Designing a minibinder against Eco29kI

A phenylalanine on one of the target's helices, surrounded by side chains from both helices of the binder, is the landmark of this site. The target is the Eco29kI restriction endonuclease from Streptomyces, possibly a single domain of it, and the binder has 77 residues. Every verdict on binding here comes from a prediction, and the structures too are computed rather than measured.

Target sequence: MSEAQPVNGARKPRNWREIALRPDPYDPLRLDNLGRSIEMRMLEMEPEPLTDVPLMIGAGIYAIYYVGDHELYWPIAEPYCQTPIYVGKATPEGGRKGGGAGNPDDEDALWDRLREHRRSIEQAYDLDVADFRVRYLVAVDFFVSLAEQVMLRQFRPVWNAIVDGFGNHAPGSGRTNQARPPWDDLHPGRAWSAPDKMSKPSQYTALESKIRIINHWKQLGLLPEDASLPTE

Starting binder: MKEEKLEKLEEEFKKILKELDKDYNEMTEELFKKYFRKGGSFEEYWKAFEKGQDEIWEKMEEAWKKFVKKLKEYLKE

Structure prediction before any mutation:
């Protein structure tokens, strides 16, 4: 018995408890299984133009995709939207307990968040909002942060993991001393990040951000390791 | 009474998820500062990012296991 397991036609050996395989039982409540279920449900949605998200009630998660020919993002651009440029969530806000399904001001949290992102992209001088797609999932608030972490870990999108600042909100009236996010130096145009409103520039140049993006594509196998780095 | 216990259990878990969401944001902010502002290599950045994300995931798994355990105990009552 040292090398072969008995099969279902064999008599049970006296030492069966010692030699039996001990596979890990499947548990659907294990976090990775639950998270995969959420991911699969989201990915079943056909991607929609970012400009066409219908008004809806609910909290949830979303993934934004690029499908154009921008010099930085063409490596993830393809019509089936397999690699998101950004992943996020929308839940009721305001320092509240986070149970905001009953908060009237936040009933449209998912829709409103996607509208904010649409506006950020529309304002950027070098981006075309028509080149963006979105998948989203209205989800019970209890699972939204879990689902977001599943998607962030699965995809590590470039606007989440490499270039900071896309998801920032406009600062309040007393926040003019903050440095501009690197995203806004890379893709200038958002009104609230203009130099006359945020006078402190990002400490990273657009060139530094471009270099990190290209290195990210190399690491993901989307560009060859010897692909040229930008100089401007 | 039974519904109150379940709501309290769910609130405890959601609070932990909120703290982990905050930890994730702090992790990314610290890594951007360290490696973008101080000239660290991309390879060093990426290894640190993966490690930090794995640590967040491990904390989430631990919290989820505790929640499921308490939920099963609640359901046996």
């Amino acid at each position: 018995m040292s090398e072969a397991q008995p099969v279902n036609g064999a008599r049970k050996p006296r030492n069966w408890r010692e030699i039996a395989l001990r596979p890990d039982p499947y548990d659907p409540l294990r976090l990775d299984n639950l998270g995969r279920s959420i991911e699969m449900r989201m990915l079943e949605m056909e991607p929609e133009p970012l400009t066409d998200v219908p008004l809806m009630i609910g909290a949830g998660i979303y993934a934004i995709y690029y499908v154009g020919d921008h010099e930085l993002y063409w490596p993830i651009a393809e019509p089936y939207c397999q690699t998101p440029i950004y992943v996020g969530k929308a839940t009721p806000e305001g320092g509240r307990k986070g149970g905001g399904a009953g908060n009237p001001d936040d009933e449209d949290a998912l829709w409103d968040r996607l509208r904010e992102h649409r506006r950020s992209i529309e304002q950027a001088y070098d981006l075309d909002v028509a080149d963006f797609r979105v998948r989203y999932l209205v989800a019970v608030d209890f699972f939204v942060s879990l689902a977001e972490q599943v998607m962030l870990r699965q995809f590590r999108p470039v606007w989440n993991a490499i270039v900071d600042g896309f998801g920032n909100h406009a600062p309040g009236s007393g926040r003019t001393n903050q440095a501009r996010p690197p995203w806004d130096d890379l893709h200038p145009g958002r009104a609230w990040s203009a130099p006359d409103k945020m006078s402190k520039p990002s400490q990273y140049t657009a060139l530094e951000s471009k270099i990190r993006i290209i290195n990210h594509w190399k690491q993901l196998g989307l560009l060859p390791e010897d692909a040229s780095l930008p100089t401007e | 009474m039974k519904e109150e216990k379940l709501e309290k259990l769910e609130e405890e878990f959601k609070k932990i998820l909120k703290e982990l969401d905050k930890d994730y944001n702090e992790m990314t902010e610290e890594l951007f500062k360290k490696y973008f502002r101080k000239g660290g290599s991309f390879e060093e950045y990426w290894k640190a990012f993966e490690k930090g994300q794995d640590e967040i995931w491990e904390k989430m798994e631990e919290a989820w296991k505790k929640f499921v355990k308490k939920l099963k105990e609640y359901l046996k009552e």

Problem. Binder Phe36, in the first helix, rests against target Tyr204 and Arg212. How does Phe36Leu fare?

Solution. The mutant ranks lower than the start and is dropped. Leucine keeps Tyr204 but loses Arg212, and the backbone hydrogen bonds linking binder Phe32 and Lys33 to Tyr204 disappear. The ring probably helps seat this helix against the target's loop.

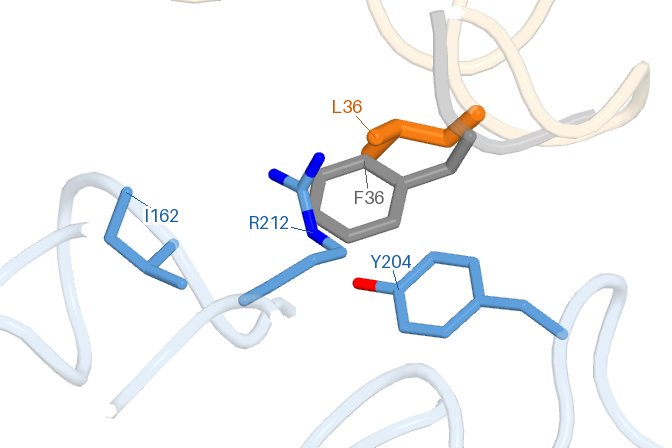
Phe36Leu with target Ile162, Tyr204 and Arg212, showing the old side chain in gray, the new in orange and target residues in blue. These views use one predicted model apiece and draw its polar contacts as dashes; the text follows the consensus of the predictions, so the two can differ.

Problem. Binder Glu50, in the second helix, forms a salt bridge with target Arg156. What does Glu50Val do?

Solution. It is expected to be a stronger binder and becomes the best design so far. Valine lies against Arg156, while binder Lys33 loses its backbone hydrogen bond to target Tyr204. Arginine has a hydrocarbon stem, and compact packing there may be worth more than the charge pair.

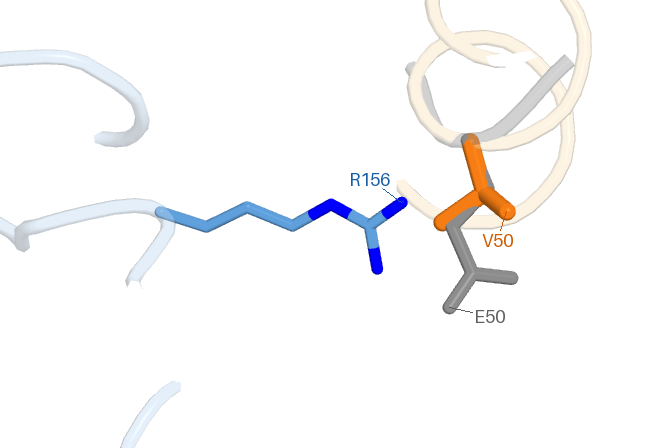
Glu50Val beside target Arg156.

Problem. A turn further along, binder Asp54 makes salt bridges with target Arg153 and Arg156. What follows from Asp54Arg?

Solution. By the model, this mutant is far less likely to bind, and it cannot be placed reliably. Reversing the charge presumably turns attraction to the arginines into repulsion.

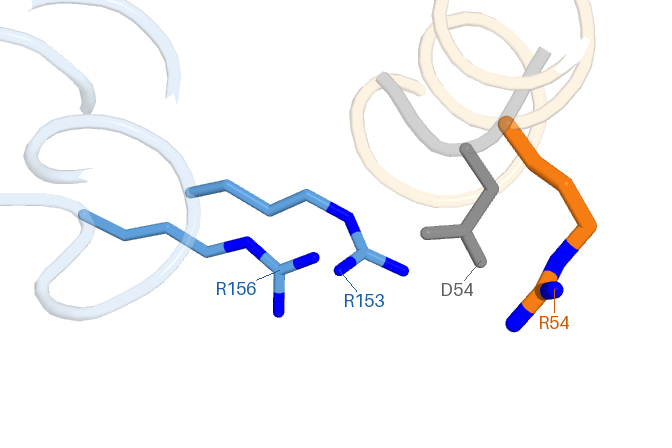
Asp54Arg laid onto the earlier design's pose, with target Arg153 and Arg156.

Problem. Binder Leu17, in the first helix, only grazes target Leu146 and the landmark Phe142. How does Leu17Met compare?

Solution. It ranks higher, so the best design so far now carries Glu50Val+Leu17Met. Methionine settles against target Ser145 and Leu146. Binder Trp64 gains contact with Phe142, although binder Tyr24 parts from target Gln149. The longer, flexible chain seems to fill space that branched leucine leaves open.

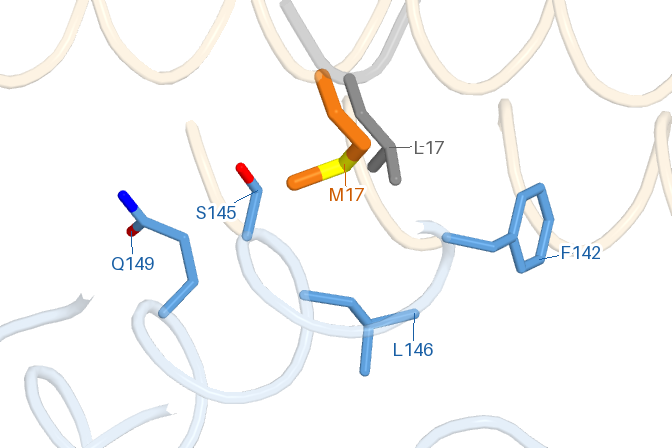
Leu17Met among target Phe142, Ser145, Leu146 and Gln149.

Problem. Binder Val50 leans on target Arg156. What happens with Val50Ala?

Solution. A weaker binder is expected, and valine stays. Alanine scarcely reaches Arg156, binder Gln53 loses its packing against target Arg153 and Arg156, and binder Trp46 trades target Ile162 for Leu220. A methyl group is probably too small to support this patch.

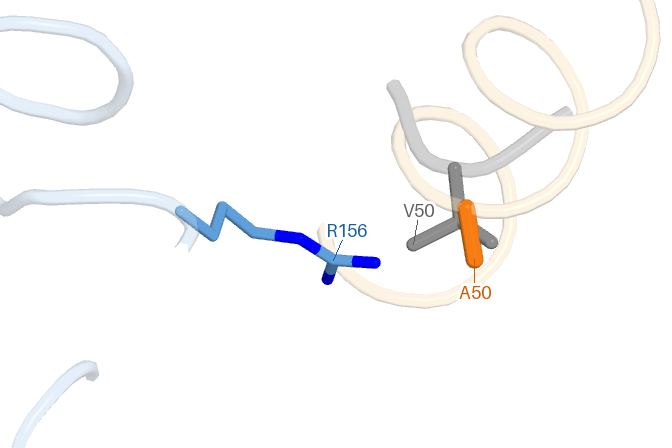
Val50Ala beside target Arg156.

Problem. Binder Phe42, early in the second helix, touches target Ile162, Arg212, Asn215, His216 and Gln219. Where does Phe42Leu rank?

Solution. It ranks about level and is not kept. Leucine gives up Ile162 and Arg212 but holds the rest. Arg212 also loses contact with binder Tyr45 and gains a backbone hydrogen bond with binder Tyr35. A smaller hydrophobic side chain appears sufficient here.

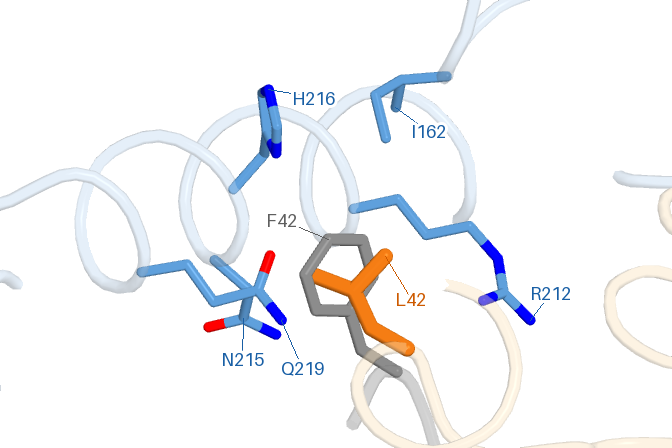
Phe42Leu with target Ile162, Arg212, Asn215, His216 and Gln219.

Problem. Binder Phe49, in the second helix, sits against target Arg156 and Ala161. What is the effect of Phe49Trp?

Solution. The model finds it about as likely to bind, so phenylalanine remains. Tryptophan keeps Ala161 and exchanges Arg156 for target Asn160, while binder Tyr45 gains a hydrogen bond to target Arg212. The gains and losses may simply cancel.

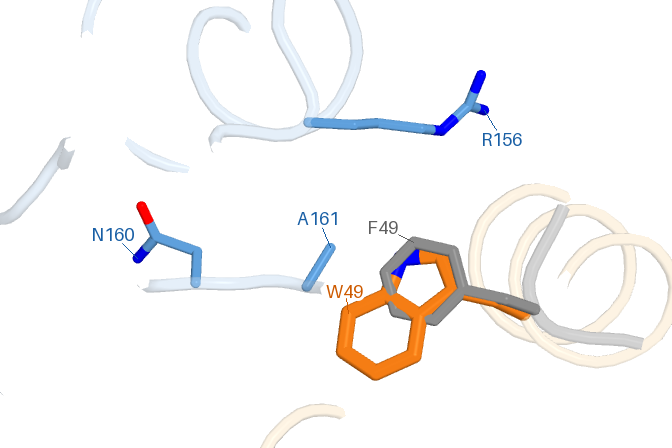
Phe49Trp near target Arg156, Asn160 and Ala161.

Problem. Val50Trp replaces the binder valine that meets target Arg156 with a broad aromatic side chain. How does it fare?

Solution. This mutant ranks far lower. Tryptophan still contacts Arg156, but binder Trp46 loses target Arg156 and Ile162 while gaining a hydrogen bond to Gln219. Binder Phe32 also loses Ile162. The bulk likely displaces its neighbours, suggesting that position 50 suits a medium-sized nonpolar residue.

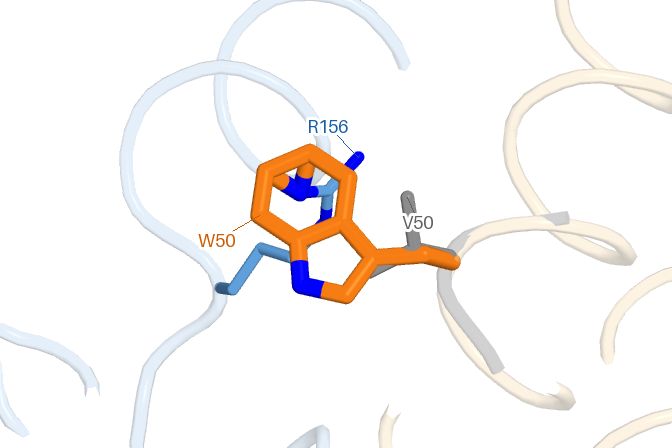
Val50Trp beside target Arg156.

Problem. With Glu50Val+Leu17Met in place, binder Phe36 contacts target Gln203 and Tyr204. What does Phe36Leu do in this setting?

Solution. It is expected to be a much weaker binder, and no trustworthy arrangement of the complex emerges. Leucine falls short in both backgrounds, which supports a role for the aromatic ring beside Tyr204.

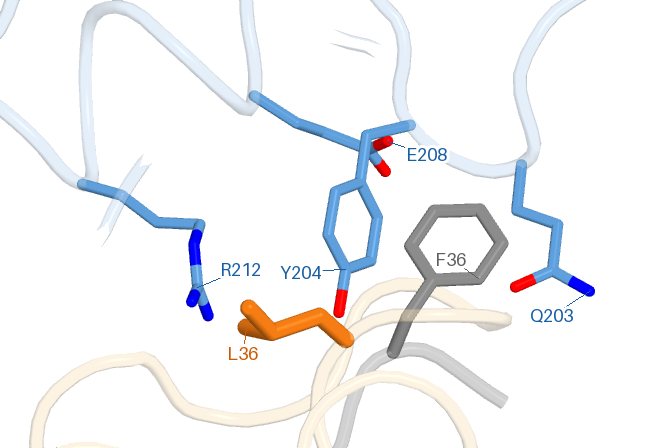
Phe36Leu laid onto the earlier design's pose, with target Gln203, Tyr204, Glu208 and Arg212.

Problem. Binder Tyr24, midway along the first helix, covers target Leu152. What comes of Tyr24Lys?

Solution. Binding is less likely, by the model. Lysine merely brushes target Glu148, Gln149 and Leu152, forming no salt bridge. Binder Asp21 loses its hydrogen bond to target Ser145, and binder Tyr45 and Met60 lose target Arg212 and Leu31, respectively. A flat ring probably covers leucine better than a thin, charged chain can.

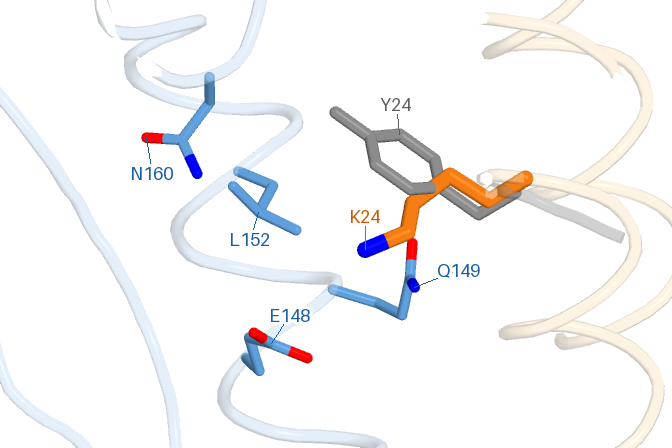
Tyr24Lys near target Glu148, Gln149, Leu152 and Asn160.

Problem. Binder Met60, in the second helix, reaches target Leu31, Leu146 and Gln149. How does Met60Ile compare?

Solution. The ranking is essentially unchanged, and methionine is retained. Isoleucine touches only Gln149, which binder Trp57 now also meets, and binder Phe13 loses Leu146. The contacts do not explain why these losses cost so little.

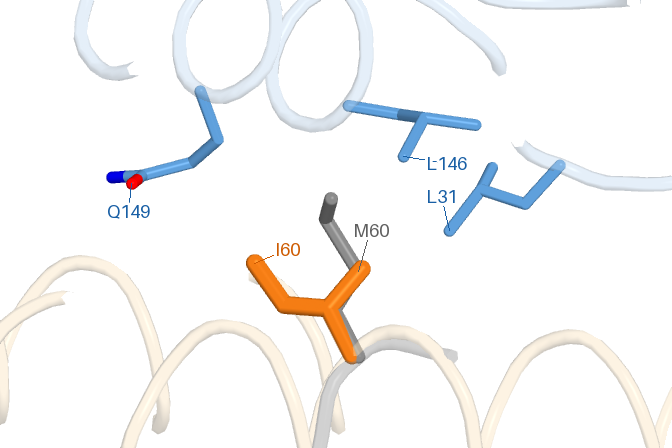
Met60Ile with target Leu31, Leu146 and Gln149.

Problem. Binder Trp57, in the middle of the second helix, lies across target Leu31, Val150 and Arg153. What does Trp57His do?

Solution. It ranks far lower, and its position on the target is uncertain. The smaller, more polar ring probably cannot cover the same largely hydrophobic surface.

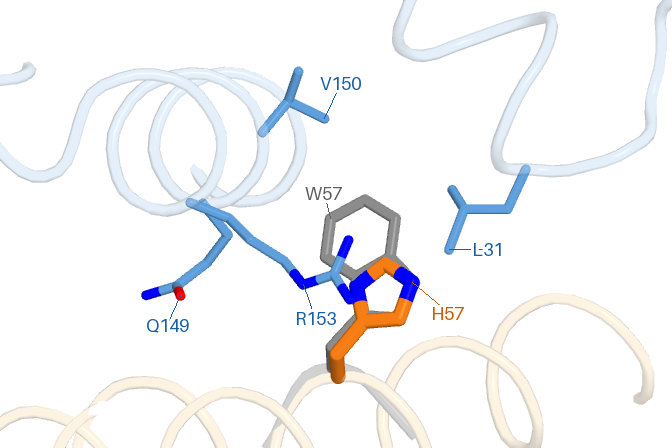
Trp57His laid onto the earlier design's pose, with target Leu31, Gln149, Val150 and Arg153.

Problem. Binder Lys14, in the first helix, forms a salt bridge with target Asp141 and runs alongside Phe142. What follows from Lys14Met?

Solution. A far weaker binder is expected, with no dependable model of the complex. Methionine offers a similarly long chain without the charge, so the missing salt bridge is the likely cause.

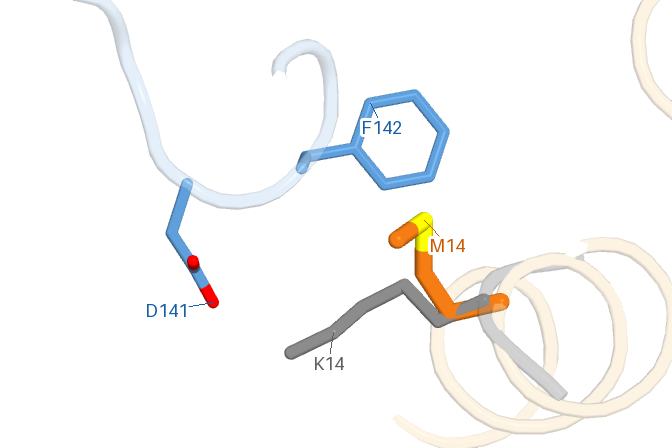
Lys14Met laid onto the earlier design's pose, with target Asp141 and Phe142.

Problem. Binder Gln53, in the second helix, nestles against target Arg153 and Arg156 and hydrogen-bonds to Arg156 and the backbone of Leu152. Where does Gln53Arg rank?

Solution. It ranks far below the best design so far, and the model cannot dock it with confidence. Glutamine's amide both donates and accepts hydrogen bonds. Arginine's side chain only donates, and the target's arginines probably repel it.

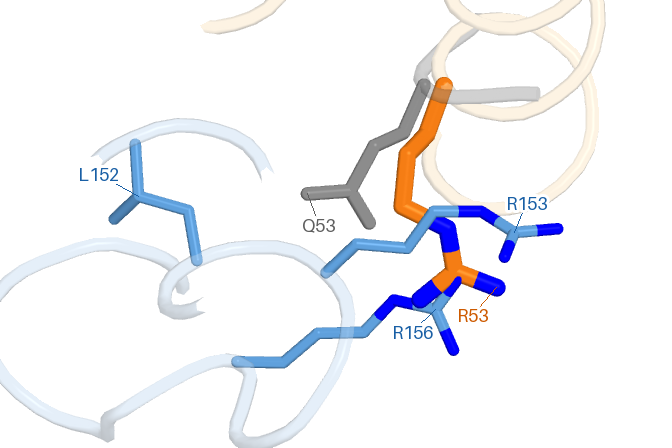
Gln53Arg laid onto the earlier design's pose, with target Leu152, Arg153 and Arg156.

Problem. Trp57Met puts a flexible nonpolar chain where the binder's tryptophan meets target Leu31, Val150 and Arg153. What is the result?

Solution. The model judges it much less likely to bind and leaves its placement unresolved. Hydrophobic character alone seems unable to stand in for tryptophan's wide, rigid face.

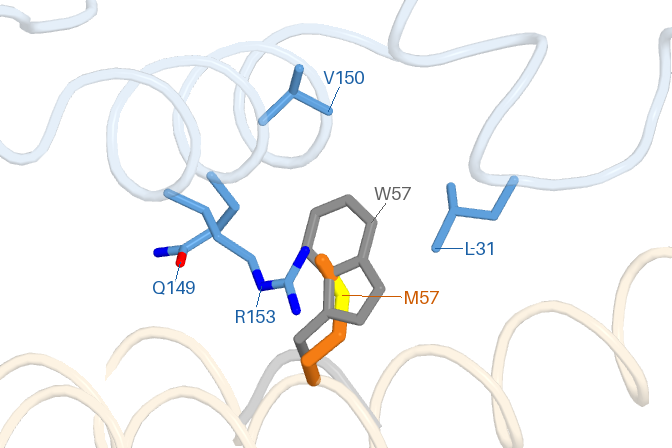
Trp57Met laid onto the earlier design's pose, with target Leu31, Gln149, Val150 and Arg153.

Problem. Binder Tyr45, in the second helix, hydrogen-bonds to the backbone of target Ala161 and touches Arg212. How does Tyr45Phe fare?

Solution. It is expected to bind about equally well and is not adopted. Phenylalanine loses the hydrogen bond and only skims target Ala161, Ile162 and Arg212, so the hydroxyl apparently contributes little.

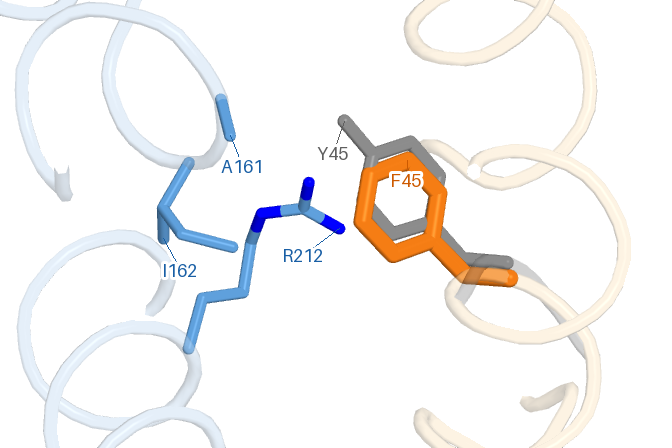
Tyr45Phe near target Ala161, Ile162 and Arg212.

Problem. Trp57Asp swaps the binder ring spanning target Leu31, Val150 and Arg153 for a short acid. What happens?

Solution. The mutant ranks lower, though by less than the histidine and methionine versions. Aspartate loses Leu31 and Val150 but stays against Arg153 and forms a salt bridge with it. Binder Asp21 also gains a hydrogen bond to target Gln149. The charge pair may partly repay the lost packing.

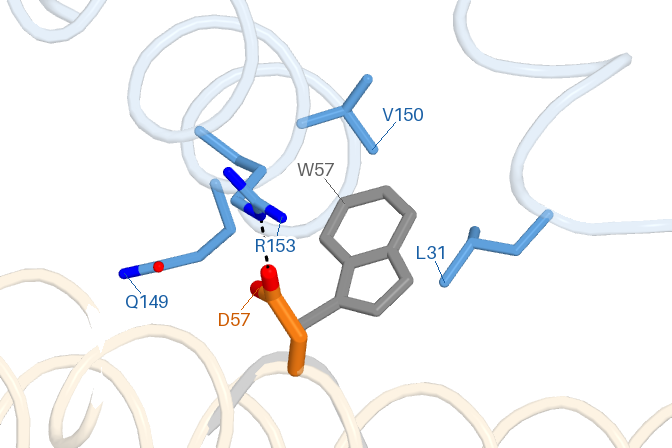
Trp57Asp with target Leu31, Gln149, Val150 and Arg153.

The best design overall is Glu50Val+Leu17Met, which ranks far higher than the start and has a confidently predicted interface.

Final binder: MKEEKLEKLEEEFKKIMKELDKDYNEMTEELFKKYFRKGGSFEEYWKAFVKGQDEIWEKMEEAWKKFVKKLKEYLKE

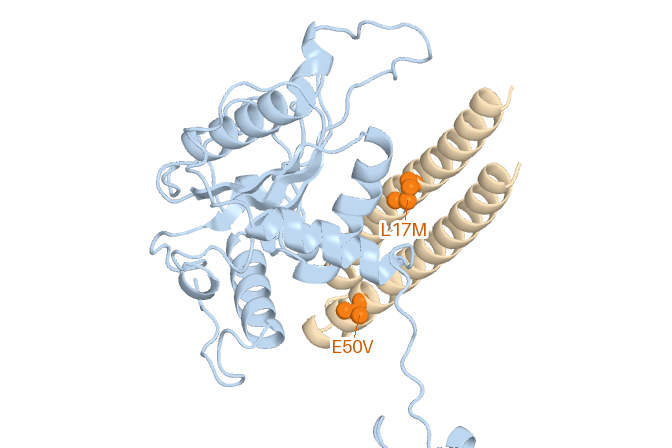
The final complex, with the target in pale blue, the binder in pale orange and its substituted Met17 and Val50 side chains as orange spheres.

Against this target, the predictions favor aromatic rings at several binder positions: Trp57 over target Leu31 and Val150, Phe36 against target Tyr204, and Tyr24 on target Leu152. They also favor matched polar groups, with binder Lys14 facing target Asp141, and binder Asp54 and Gln53 facing target Arg153 and Arg156. The gains come from nonpolar side chains of suitable size, a long, flexible one at binder position 17 and a compact, branched one at 50.

Binder positions 42, 45, 49 and 60 tolerate the conservative substitutions tried, without predicted benefit. The predictions disfavor arginine at 53 or 54, removing the charge at 14, replacing the rings at 24, 36 or 57 with smaller side chains, and making position 50 either tiny or bulky.